# Fitting a nanobody to a charged helical surface

How do you grip a surface where oily side chains sit among positive charges? That is the problem posed by this site on a DUF2357 domain-containing protein from Clostridium. Its helices and neighboring loop mix isoleucine, leucine and phenylalanine with lysine and arginine, and covering those charges means stripping away some of their water.

Target sequence: MEIRTKKVTLDTKENRFLKFMLITIIHKIDSFIRTYTSTPWKKNEDIINKLNTMKKVINNKLKTSFLKYVVSDYRNICYL

Starting nanobody sequence: EVQLVESGGGLVQAGGSLRLSCVASGITIDEYVMAWYRQPPGNERDWVATIFDDFTEYADSVKGRFTVSRDNAKNTLYLQMNSLEPEDTATYYCWDMVDSIWGQGTLVTVSS

Every structure and binding outcome here comes from computation rather than experiment. Numbering runs sequentially along each chain, without an antibody scheme. Each step changes the running best nanobody, initially the starting sequence, and is compared with it.

## Step 1: M to A at position 97

Problem: M97, in the binder's CDR3 loop, packs against target I26, H27 and D30, and its backbone hydrogen-bonds to target K55. How does alanine change affinity?

Solution: It probably lowers it sharply, and no reliable pose emerges. Alanine likely lacks the reach to cover this helical patch.

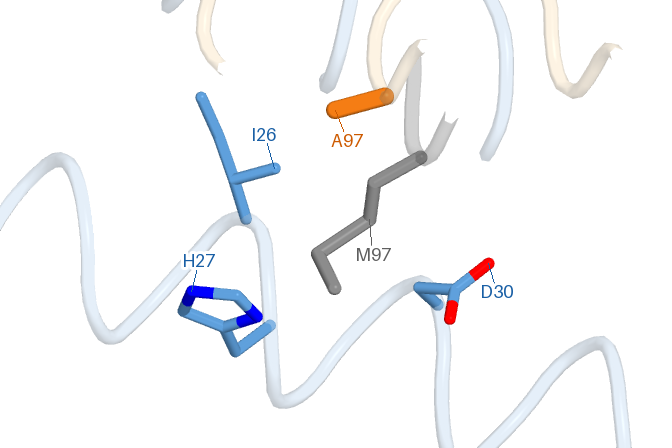
M to A at position 97 near target I26, H27 and D30, with old side chains gray, new ones orange and target residues blue. Each close-up shows one of several predicted models, with close polar atoms joined by dashes; the description keeps to bonds found in a majority of the models.

## Step 2: F to M at position 55, M to P at position 97

Problem: The binder's F55, in CDR2, rests on target F20, I23 and D73, while M97 covers target I26, H27 and D30. Where does this pair of changes land?

Solution: Far below the running best in predicted binding, with an uncertain pose. Proline is short and constrains the backbone, but either change could be responsible.

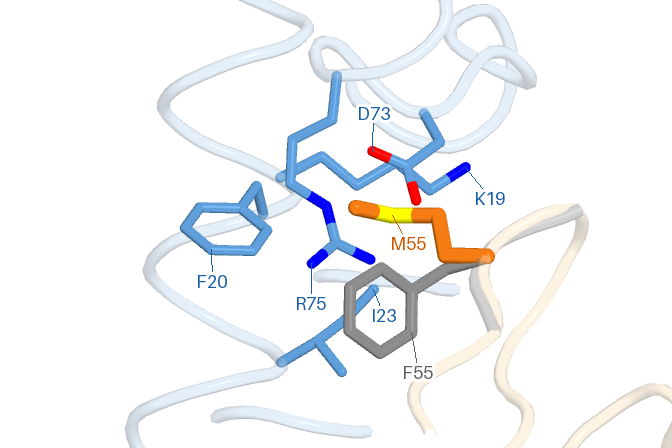
F to M at position 55, overlaid on the earlier pose near target F20, I23 and D73.

## Step 3: F to I at position 52, V to W at position 98

Problem: The binder's F52, in CDR2, touches target K19, I23 and L62. Its V98, in CDR3, touches target K56 and N59. Does this version improve binding?

Solution: No, predicted binding falls steeply and the placement is unreliable. Losing one ring while adding another may spoil the fit at either spot.

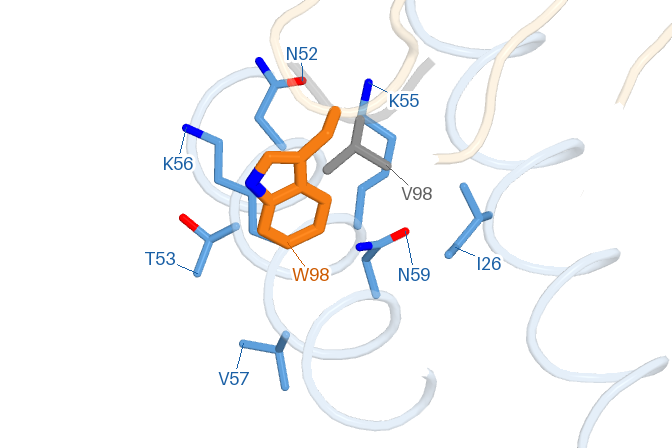
V to W at position 98, overlaid on the earlier pose near target K55, K56 and N59.

## Step 4: T to R at position 50, V to S at position 98

Problem: The binder's T50, in CDR2, grazes target H27, while V98 leans on target K56 and N59. What do arginine and serine do to affinity?

Solution: They probably lower it greatly, leaving no trustworthy pose. Arginine brings bulk and positive charge to an already positive site, and serine gives up nonpolar surface. Their effects cannot be separated.

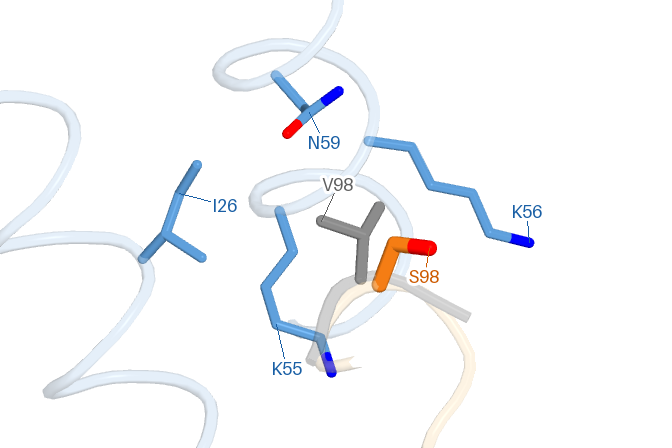
V to S at position 98, overlaid on the earlier pose near target K56 and N59.

## Step 5: D to Y at position 53

Problem: The binder's D53, in CDR2, forms a salt bridge with target K19. Where does the tyrosine variant land?

Solution: Below the running best in predicted binding, without a dependable pose. Neutral tyrosine cannot supply the salt bridge, which likely explains the drop.

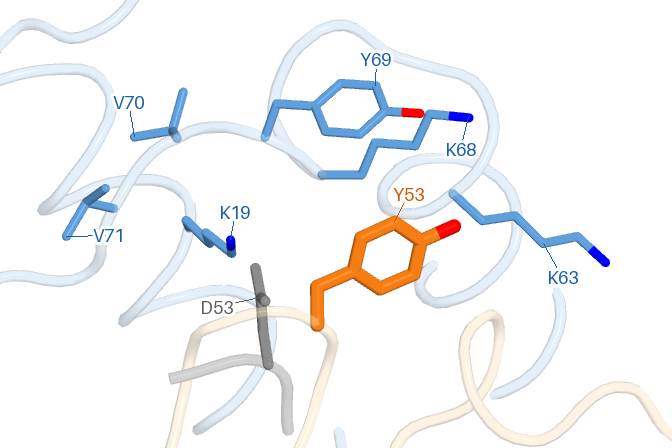
D to Y at position 53 near target K19, V70 and V71.

## Step 6: D to Y at position 53, D to N at position 54

Problem: Beside D53 and its bridge to target K19, the binder's D54 touches target V71 and S72, hydrogen-bonding to the S72 backbone. Does changing both improve binding?

Solution: No, predicted binding declines and the pose is unresolved. Tyrosine alone already causes a decline, so we learn only that asparagine does not rescue it.

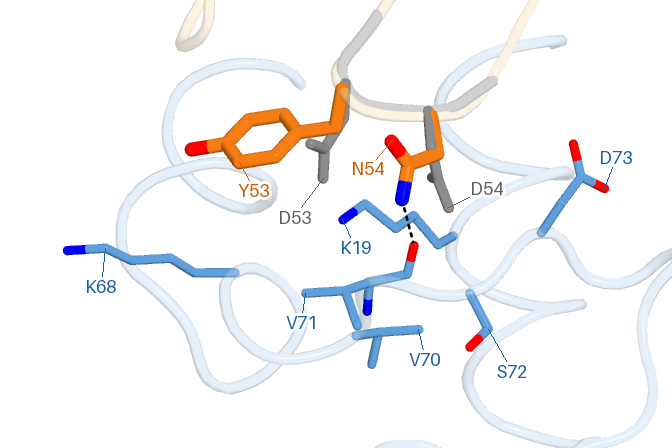
D to N at position 54 and D to Y at position 53 near target K19, V71 and S72.

## Step 7: F to I at position 52

Problem: The binder's F52 ring lies against target K19, I23 and L62. How does isoleucine alone affect affinity?

Solution: It probably lowers it severely, with no convincing pose. Both residues are hydrophobic, so the ring's size and flat shape seem to matter.

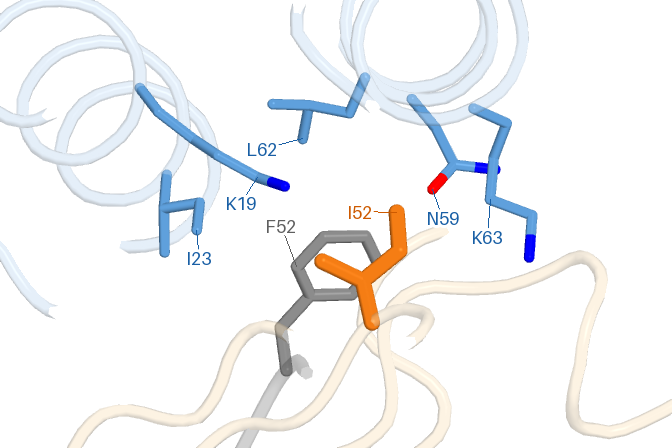
F to I at position 52 near target K19, I23 and L62.

## Step 8: V to Y at position 98

Problem: The binder's V98 sits against target K56 and N59. Where does tyrosine put the design?

Solution: Far below the running best in modelled binding, with no settled placement. A large ring may be too much to fit against this helix.

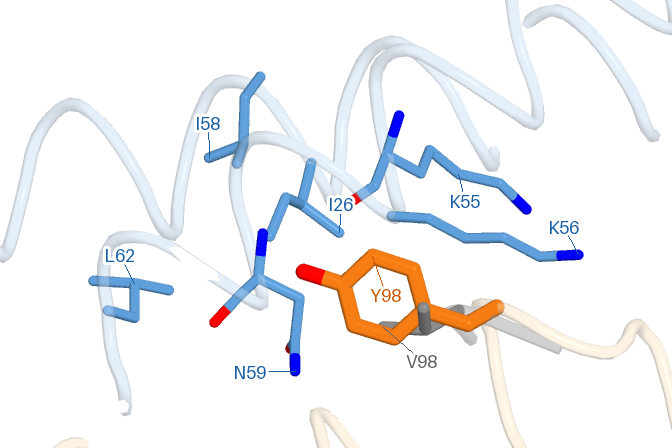
V to Y at position 98, overlaid on the earlier pose near target K55, K56 and N59.

## Step 9: D to N at position 99

Problem: The binder's D99, in CDR3, only brushes target K56. Does asparagine improve binding?

Solution: Yes, predicted binding improves, and N99 joins the running best. It still just brushes K56, while binder V33 loses contact with target I26 and binder F55 with target D73. These contacts do not explain the gain.

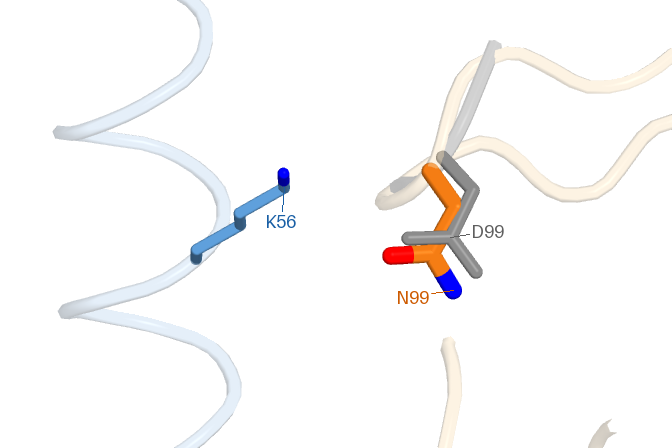
D to N at position 99 near target K56.

## Step 10: D to F at position 53

Problem: The binder's D53 still pairs with target K19. How does phenylalanine change affinity?

Solution: It probably lowers it drastically, and the pose is uncertain. As with tyrosine, a ring appears to be a poor substitute for the charge pair.

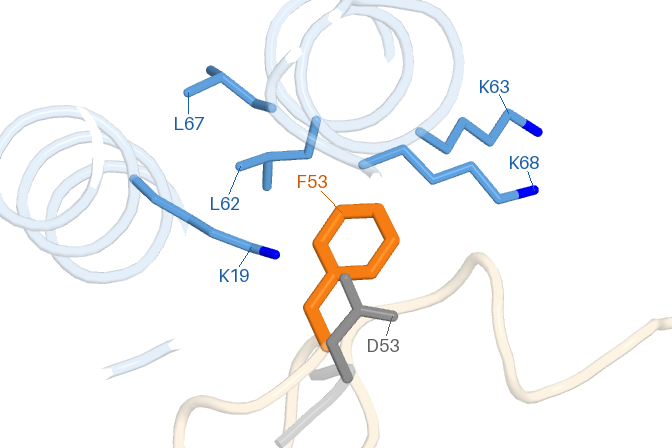
D to F at position 53, overlaid on the earlier pose near target K19, L62 and K63.

## Step 11: V to W at position 98

Problem: The binder's V98 contacts target K56 and N59. Where does tryptophan land without a change at position 52?

Solution: Far below the running best in predicted binding, with no credible pose. Together with tyrosine, this suggests limited room for aromatics here.

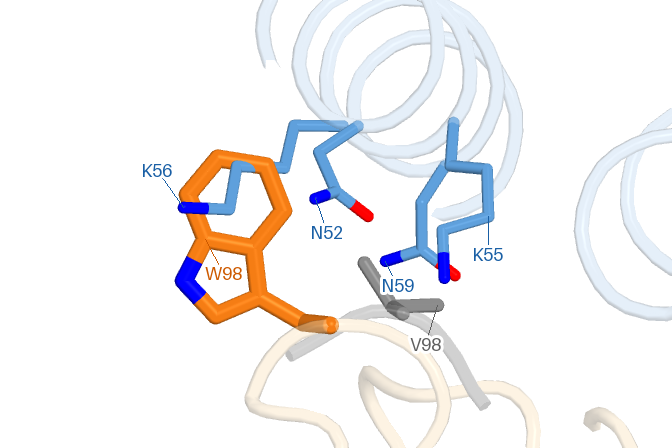
V to W at position 98, overlaid on the earlier pose near target N52, K56 and N59.

## Step 12: F to Y at position 52, V to I at position 98

Problem: The binder's F52 covers target K19, I23 and L62, and V98 meets target K56 and N59. Does this combination improve binding?

Solution: Yes, computed binding improves, and both changes carry forward. Y52 keeps the same partners, while I98 also reaches target I26 and K55. Binder V33 regains target I26, though hydrogen bonds from binder D54 to target S72 and binder S100 to target K55 disappear. Keeping the ring while modestly enlarging valine plausibly tightens packing, but neither change earns sole credit.

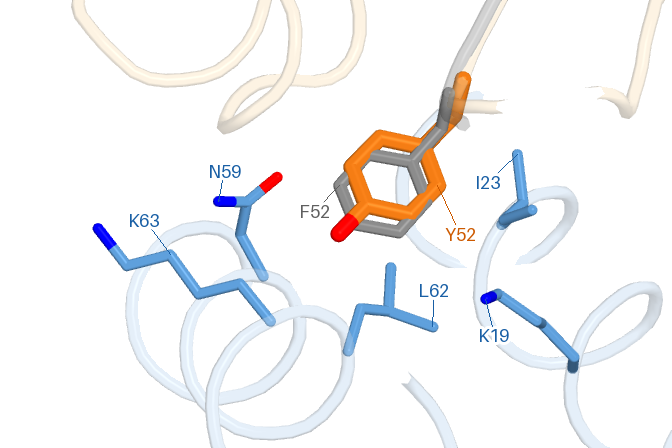
F to Y at position 52 near target K19, I23 and L62.

## Step 13: E to L at position 31, M to Y at position 97

Problem: The binder's E31, in CDR1, packs and forms a salt bridge with target K63, and its backbone hydrogen-bonds to target N59. M97 covers target I26, H27 and D30. How do leucine and tyrosine change affinity?

Solution: They probably lower it substantially. L31 keeps the packing and backbone bond but loses the salt bridge. Y97 retains methionine's contacts and adds a hydrogen bond to target H27, while binder V33 gains target I23. The lost charge pair may outweigh these additions, or the ring may fit awkwardly.

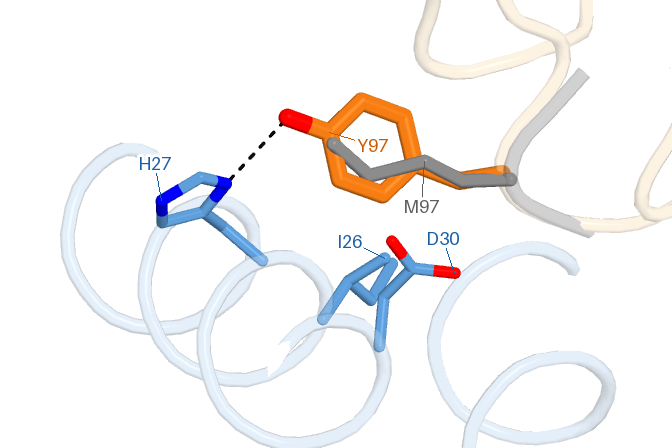
M to Y at position 97 near target I26, H27 and D30.

## Step 14: F to I at position 55

Problem: The binder's F55 now lies against target K19, I23 and Y74. Where does isoleucine land?

Solution: About on par in predicted binding, so F55 stays. I55 packs against target K19, F20, I23 and D73, suggesting that nonpolar bulk can serve here without a ring.

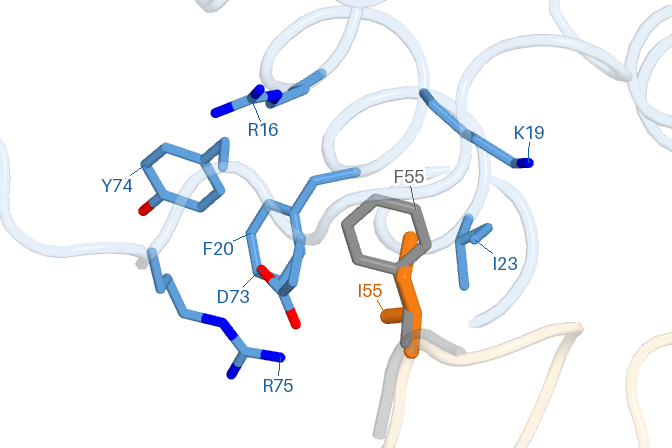
F to I at position 55 near target K19, F20, I23 and D73.

## Step 15: S to L at position 100

Problem: The binder's S100, in CDR3, makes only glancing contact with target N52 and K55. Does leucine improve binding?

Solution: Yes, predicted binding improves, and L100 enters the running best. It packs on target N52, probably filling space that serine leaves open. Shifts elsewhere may contribute: binder Y32 gains a hydrogen bond to target K63, and the backbones of binder Y52 and F55 bond to target S72. Binder M97 and I98 lose target H27 and I26, respectively.

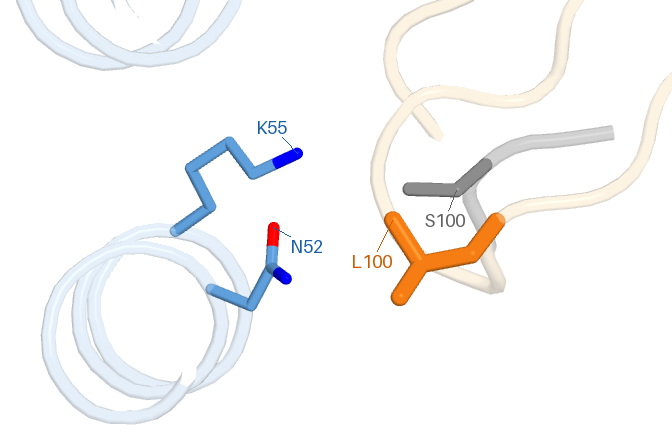
S to L at position 100 near target N52 and K55.

## Step 16: D to Q at position 53, W to Q at position 95

Problem: The binder's D53 bridges to target K19. Its W95, in CDR3, packs on target D30 and R34 and hydrogen-bonds to D30. What do the glutamines do to affinity?

Solution: They probably lower it. Q53 trades the salt bridge for a hydrogen bond, and Q95 scarcely reaches D30 or R34. Binder framework residues Y37 and W102 pick up those target residues, amid other shifts, but apparently cannot compensate. Either change could drive the decline.

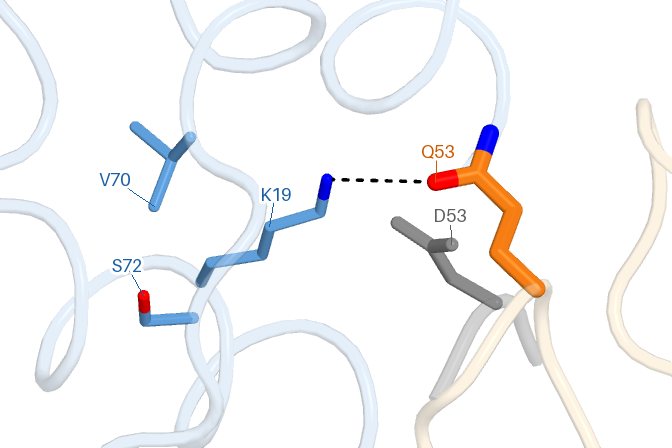
D to Q at position 53 near target K19, V70 and S72.

## Step 17: D to E at position 53, I to F at position 98

Problem: The binder's D53 pairs with target K19, while I98 packs on target K55, K56 and N59. Where does this variant land?

Solution: Far below the running best in predicted binding, with no reliable pose. Phenylalanine echoes the earlier trouble with rings at position 98, though glutamate's extra length could also matter.

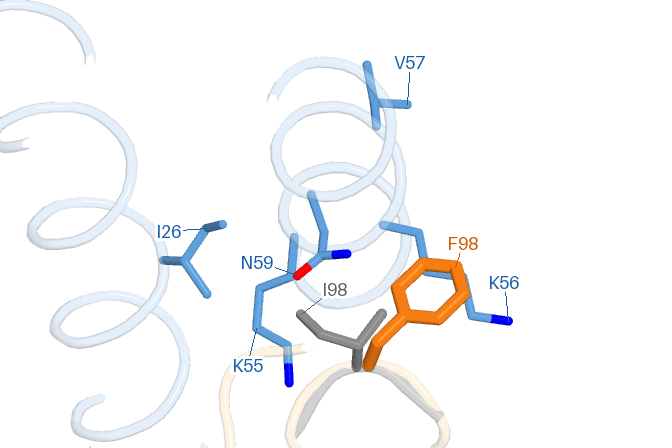
I to F at position 98, overlaid on the earlier pose near target K55, K56 and N59.

## The resulting design

The overall best comes from step 15. It carries F to Y at position 52, V to I at position 98, D to N at position 99 and S to L at position 100. Its interface is confidently modelled, and its predicted binding is far better than the start's.

Final nanobody sequence: EVQLVESGGGLVQAGGSLRLSCVASGITIDEYVMAWYRQPPGNERDWVATIYDDFTEYADSVKGRFTVSRDNAKNTLYLQMNSLEPEDTATYYCWDMINLIWGQGTLVTVSS

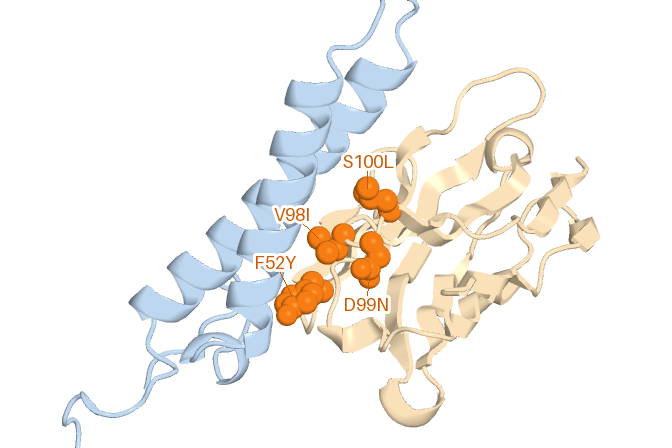
The final complex, with the target pale blue, the binder pale orange and side chains differing from the start as orange spheres.

## What this target wants

The predictions favor nonpolar packing with well-placed acids around it. On the binder, that means an aromatic ring at 52 against target I23 and L62, methionine at 97 against target I26 and D30, and a compact branched side chain at 98 against target K56 and N59. Position 55 accepts phenylalanine or isoleucine. Leucine at 100 is favored beside target N52, as is asparagine at 99, for unclear reasons.

Among the charge pairs, binder D53 with target K19 has the firmest support. Binder E31 with target K63 also looks worth keeping, as does the packing of binder W95 on target D30 and R34, though each is changed only alongside another residue. Binder E57 pairs with target R75 but goes untested.

The predictions argue against rings at binder positions 53 and 98, swapping the ring at 52 for isoleucine, and trimming 97 to alanine.